Biochemist: A loop proline juts from this site on our target, carbon monoxide dehydrogenase from a Chloroflexota bacterium.

The target sequence is: MKLEHRVAVDAPRAKVWAVLMDLPVAARCVPGTREVAPDGEGVRGTLDVRVGPVKLALGGTVAIESRNEAAGTARLRADAEDRRIGGSVRALVDLAVSGDAPTELRITTDVAILGRIGELGQPLIARQAEKVLAGFAECLRATVAAR

The starting minibinder, 79 residues long, is: SSKEDALESLFMIAMRLAREVEENINGMSRERKRIIISRLLLALREFARIAGPGSEYFRSFRNAASNIIRRVRRVRSSQ

The predicted pose of the binder on its target:
Amino acid sequence: MKLEHRVAVDAPRAKVWAVLMDLPVAARCVPGTREVAPDGEGVRGTLDVRVGPVKLALGGTVAIESRNEAAGTARLRADAEDRRIGGSVRALVDLAVSGDAPTELRITTDVAILGRIGELGQPLIARQAEKVLAGFAECLRATVAAR
Amino acid sequence: SSKEDALESLFMIAMRLAREVEENINGMSRERKRIIISRLLLALREFARIAGPGSEYFRSFRNAASNIIRRVRRVRSSQ
């Protein structure tokens, strides 16, 4: 399942990039996160989400797989699981920043779902994933503006 | 809400039954297969009553429950 978001941020590129690469800060912008803590160069935490009527608690990690500071690009890998219904989620997230005041952030996410979480069906899962990405974008914009 | 909690509970029942089917993929008794199918059909009726038979939530649940029923029918009856 692939998702794309474009976010315009009225700030210098370097400022937007610095917030994005500060993974604990960026992770706290994802709606429903709790217990976010550093995990090496990545983060760990829990994402509470609702897919249709079902509540999930996705515990896992996010790591930087690669980044290119000069190009303003990075690839992140998120791995999480829900113990209650059983299942796992992997997301490959490509970030690209371009422009400068305003900076455009392009977020491309490829989500793989394994196990019982998939039984909830793609339409409900996709809707929730879109809401999470939209909430992240809004929080990111506010977080950058406050700095 | 209590409505969403009831619907979640029905999903959880179906997921637990799906897990039982997977754990017994090599065979289960004919009686156990009937019990699982009966519970899924009852859950479908209750879900439709609570969420509405035309709702997106019910369509999702119906697809999940139907897949589990098909899997149960394919499991070898071991008696």

How do they meet?

Structural biologist: That proline, target P53, lies against the binder's first and third helices, in a site that mixes nonpolar and charged side chains. Every structure and outcome we discuss is a model's prediction, with no experiment behind it.

Biochemist: The first candidate is Y57F. This third-helix tyrosine rests on target G52, P53 and L124.

Structural biologist: It scores about level with the start, which remains the working design. Phenylalanine keeps the same contacts, suggesting that the hydroxyl adds little here.

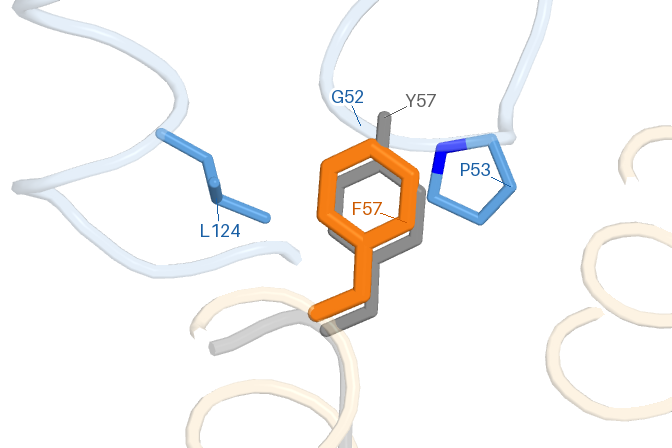
Y57F beside target G52, P53 and L124, with the old side chain gray, the new one orange and target residues blue. Only one of the repeated predictions is pictured each time, with dashes for its possible hydrogen bonds; only those that persist from model to model count as bonds in the text.

Biochemist: What about E8I+R71K? On the first helix, binder E8 touches target P53 and V54, hydrogen-bonds to the K55 backbone and forms a salt bridge with R84. Binder R71 pairs with target E119, near R116.

Structural biologist: The pair is predicted to bind far worse, with no reliable placement. Isoleucine cannot make the glutamate's polar contacts, a plausible cause, though either substitution could contribute.

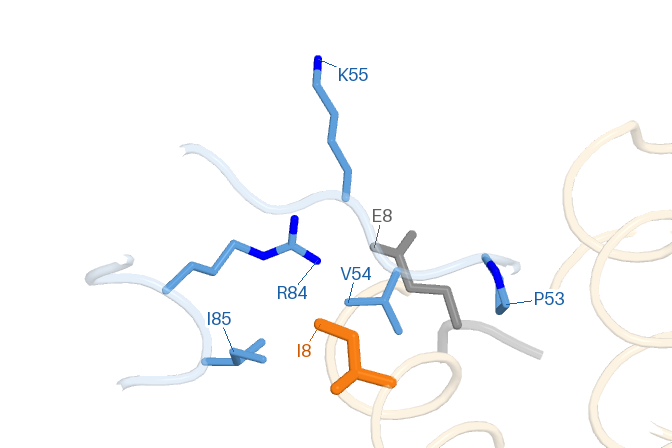
E8I with target P53, V54, K55, R84 and I85.

Biochemist: And E8S+E56Q? It alters E8 along with binder E56, which meets target L124 and pairs with R127.

Structural biologist: This scores far below the working design, and its pose is uncertain. Removing both acids probably costs their salt bridges, but I cannot divide the blame.

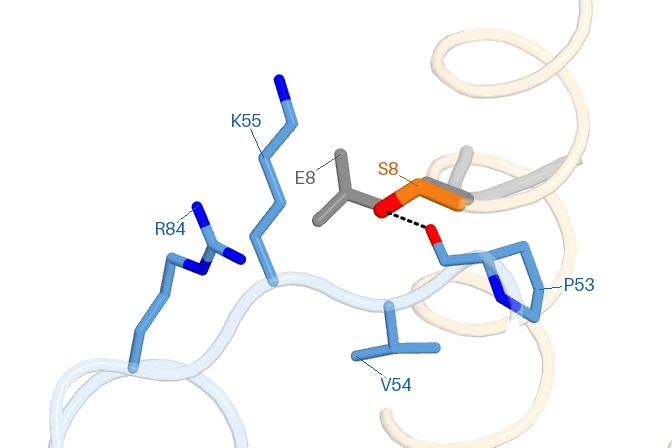
E8S with target P53, V54, K55 and R84.

Biochemist: Y57D replaces the ring lying on target G52, P53 and L124.

Structural biologist: The predicted effect is negative, and no dependable pose emerges. Since phenylalanine serves here, a short acid likely fails to supply the nonpolar surface of a ring.

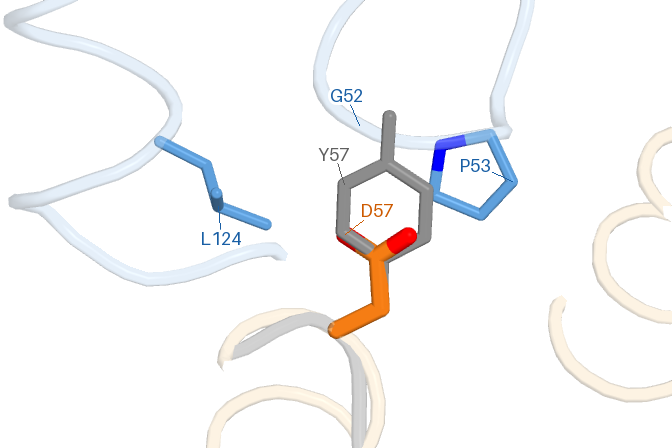
Y57D laid onto the earlier pose, with target G52, P53 and L124.

Biochemist: E8D keeps the charge at the position that reaches target K55 and R84. How does it fare?

Structural biologist: It is predicted to destabilize the complex greatly, leaving its geometry unresolved. Aspartate is one methylene shorter, so reach seems to matter here, and charge alone appears insufficient.

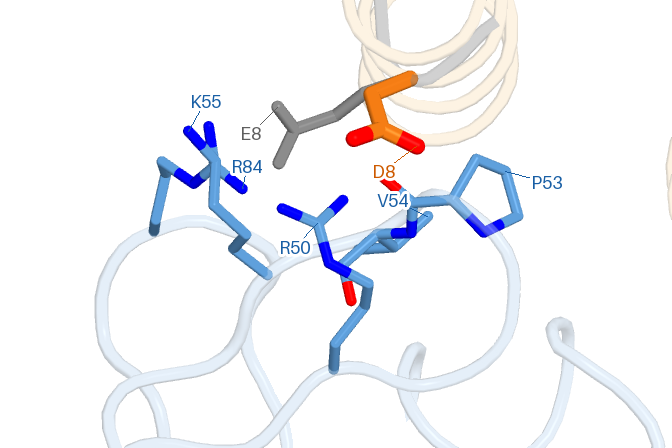
E8D laid onto the earlier pose, with target R50, P53, V54, K55 and R84.

Biochemist: F11L+Y57E changes two rings beside target P53. Binder F11 also touches target V54 and L120.

Structural biologist: Predicted binding is much worse, and the new contacts cannot be assigned. Losing both aromatics may uncover the nonpolar patch, although their separate effects are unknown.

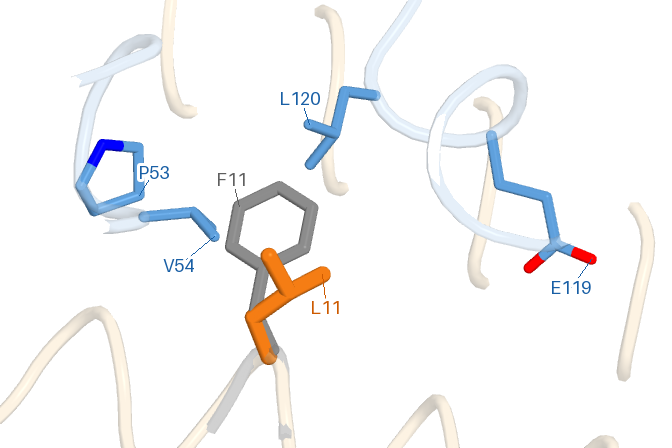
F11L with target P53, V54, E119 and L120.

Biochemist: Next is R19Y+A64M. Binder R19, on the first helix, only grazes target R116, while A64, on the third, hardly reaches target E119.

Structural biologist: This is predicted to bind better and becomes the working design. Y19 lies against target R116, and M64 against target E119. Binder D5 gains a salt bridge to target K55 and binder A18 meets target E119, while binder M15 and E22 lose target R116. Added packing and reduced charge repulsion may explain it, but neither substitution can take sole credit.

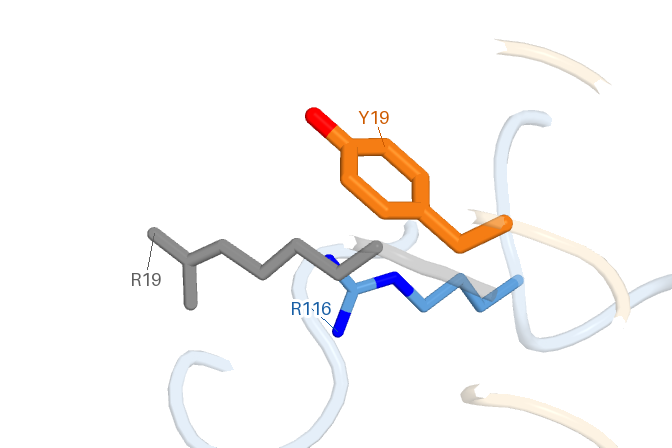
R19Y with target R116.

Biochemist: What does Y57D do in this background? The tyrosine now covers target G52 and P53 and hydrogen-bonds to the G52 backbone.

Structural biologist: It scores far below the working design. Aspartate scarcely reaches either residue, again suggesting that this loop needs a broad side chain against it.

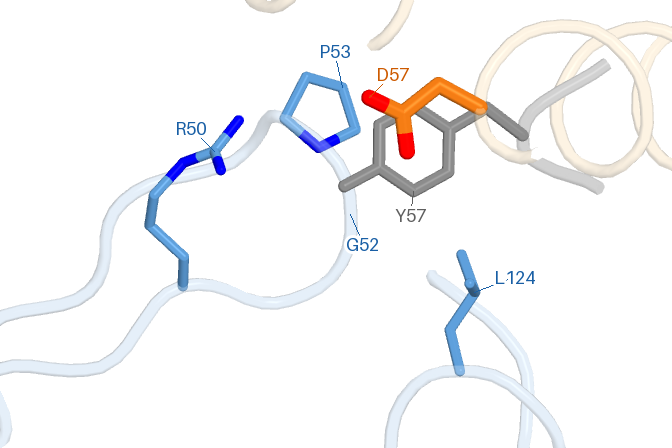
Y57D with target R50, G52, P53 and L124.

Biochemist: S60D changes a third-helix serine that touches target L124.

Structural biologist: The predicted effect is positive, so it is carried forward. D60 keeps that contact and adds a salt bridge with target R127, the likely source of the gain. Binder M15 regains target R116, while binder Y57 loses its backbone hydrogen bond and M64 its contact with target E119.

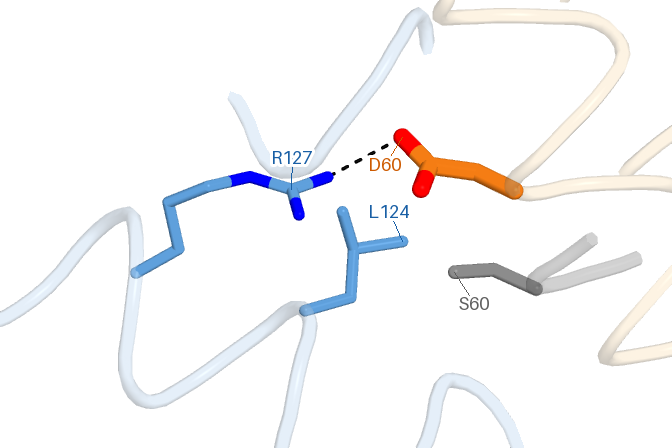
S60D with target L124 and R127.

Biochemist: And A18G, where a first-helix alanine sits against target E119?

Structural biologist: It is predicted to stabilize the complex and joins the working design. Glycine only brushes target E119, but binder M64 returns to that glutamate as M15 leaves target R116. Glycine usually costs helix stability; perhaps the extra room lets neighbors settle, though the contacts offer no clear explanation.

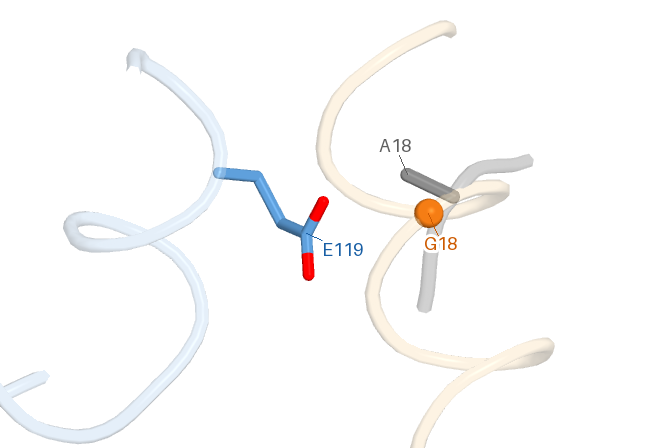
A18G with target E119.

Biochemist: How about Y19N+M64E? Binder Y19 now rests on target G115 and R116, and M64 on target E119.

Structural biologist: The predicted effect is strongly negative, and the binder shifts. N19 hydrogen-bonds to the backbone of target E119, and E64 pairs with target R127. Binder M12 and R16 gain contacts, but binder E4 loses target R50, E8 loses target P53, and M15 loses target E119. The new polar links apparently cannot repay the lost packing.

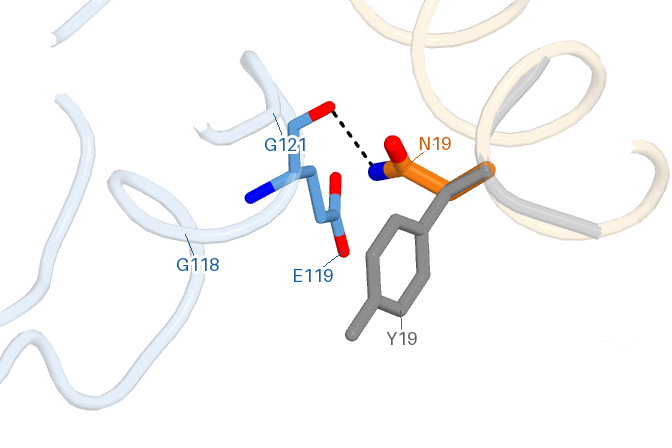
Y19N with the old binder laid onto the new pose, beside target G118, E119 and G121.

Biochemist: M15N swaps a first-helix methionine that lies on target E119 and L120.

Structural biologist: That candidate is predicted to bind far worse and cannot be placed with confidence. Asparagine is probably too short and polar to fill the methionine's space.

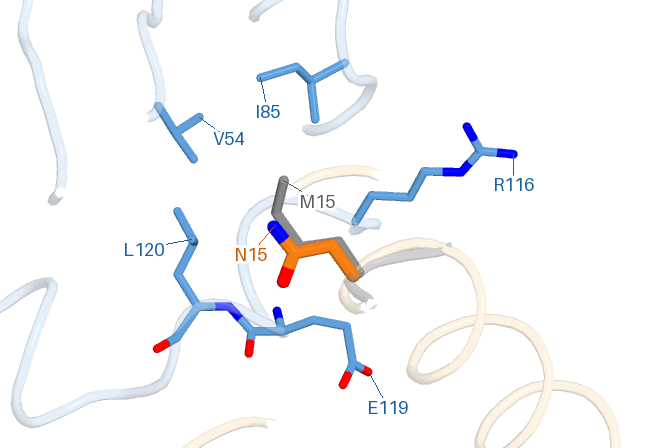
M15N laid onto the earlier pose, with target V54, I85, R116, E119 and L120.

Biochemist: What of E8S alone? The glutamate still contacts target P53, V54, K55 and R84.

Structural biologist: It scores far below the working design, without a trustworthy pose. Serine is thus damaging by itself in this background, presumably because it lacks both length and charge.

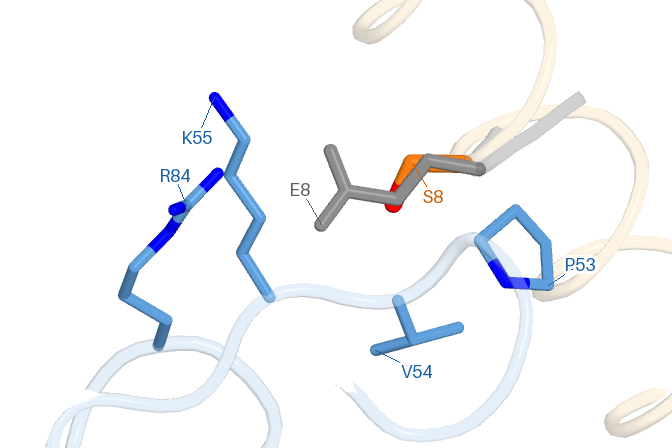
E8S with target P53, V54, K55 and R84.

Biochemist: F11Y+Y57H exchanges rings. Binder F11 contacts target P53, V54 and L120, and binder Y57 contacts target G52 and P53.

Structural biologist: Together they are predicted to destabilize the complex severely, and the arrangement is unclear. A buried hydroxyl at 11, a smaller and more polar ring at 57, or both could be responsible.

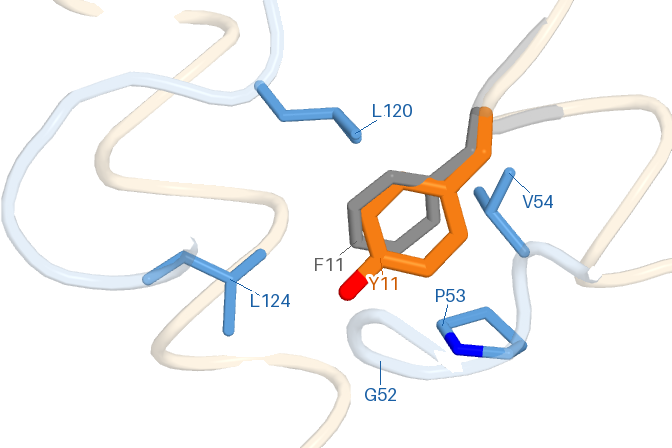
F11Y laid onto the earlier pose, with target G52, P53, V54, L120 and L124.

Biochemist: Consider M15R+R16G. Binder M15 touches target E119 and L120, while binder R16 sits near the like charge of target R116.

Structural biologist: Predicted binding is far worse, with no settled pose. Any relief from repulsion seems outweighed. Losing methionine's packing would fit the M15N result, but glycine might also weaken the helix.

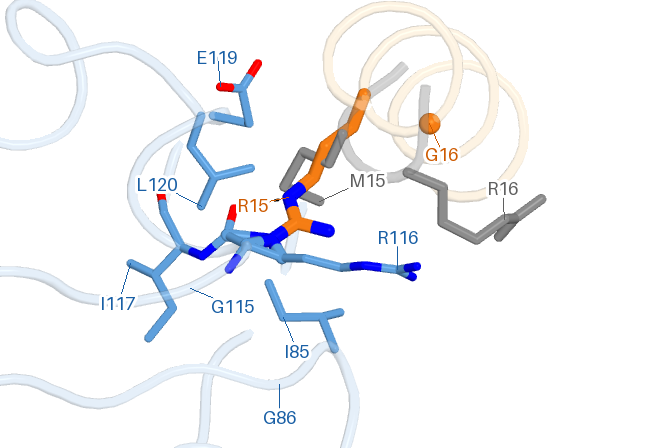
M15R+R16G with target residues including R116, E119 and L120.

Biochemist: S77D alters a binder loop residue with no lasting target contact.

Structural biologist: The predicted effect is about neutral, so the working design keeps serine. Aspartate finds no steady partner either, which probably explains the indifference.

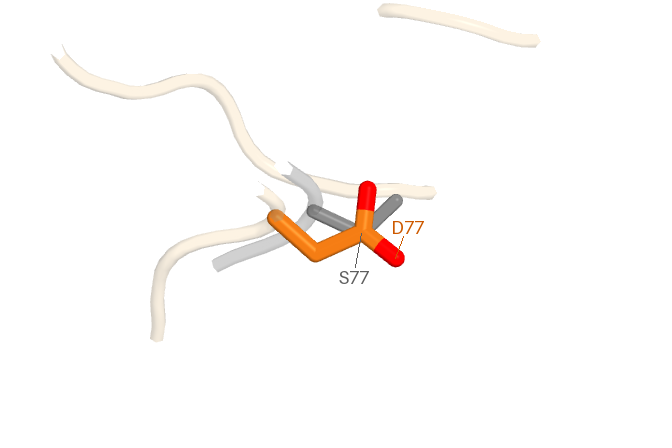
S77D, with no target residue close enough to draw.

Biochemist: Which design comes out best overall?

Structural biologist: The one carrying A18G+R19Y+S60D+A64M. It is predicted to bind far better than the start, with a confidently modelled interface.

Its sequence is: SSKEDALESLFMIAMRLGYEVEENINGMSRERKRIIISRLLLALREFARIAGPGSEYFRDFRNMASNIIRRVRRVRSSQ

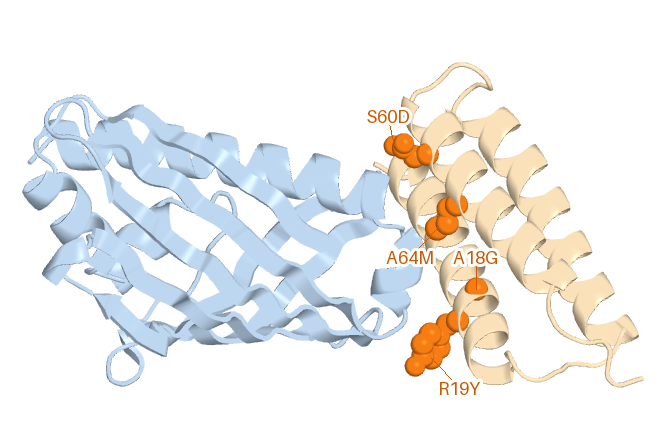
The whole final complex, with the target pale blue, the binder pale orange and side chains that differ from the start as orange spheres.

Biochemist: So what does this target want from a binder?

Structural biologist: The predictions favor glutamate at binder position 8, long enough to reach both target R84 and the K55 backbone. They favor nonpolar cover around target P53 and L120: tyrosine or perhaps phenylalanine at 57, methionine at 15, and probably phenylalanine at 11, which is only changed in pairs.

Around that core, they favor aspartate at 60 facing target R127, glycine at 18, and tyrosine at 19 together with methionine at 64, against target R116 and E119 respectively. They argue against shortening or neutralizing binder E8, putting an acid at 57, or trading the packing side chains at 15, or at 19 and 64 together, for polar ones.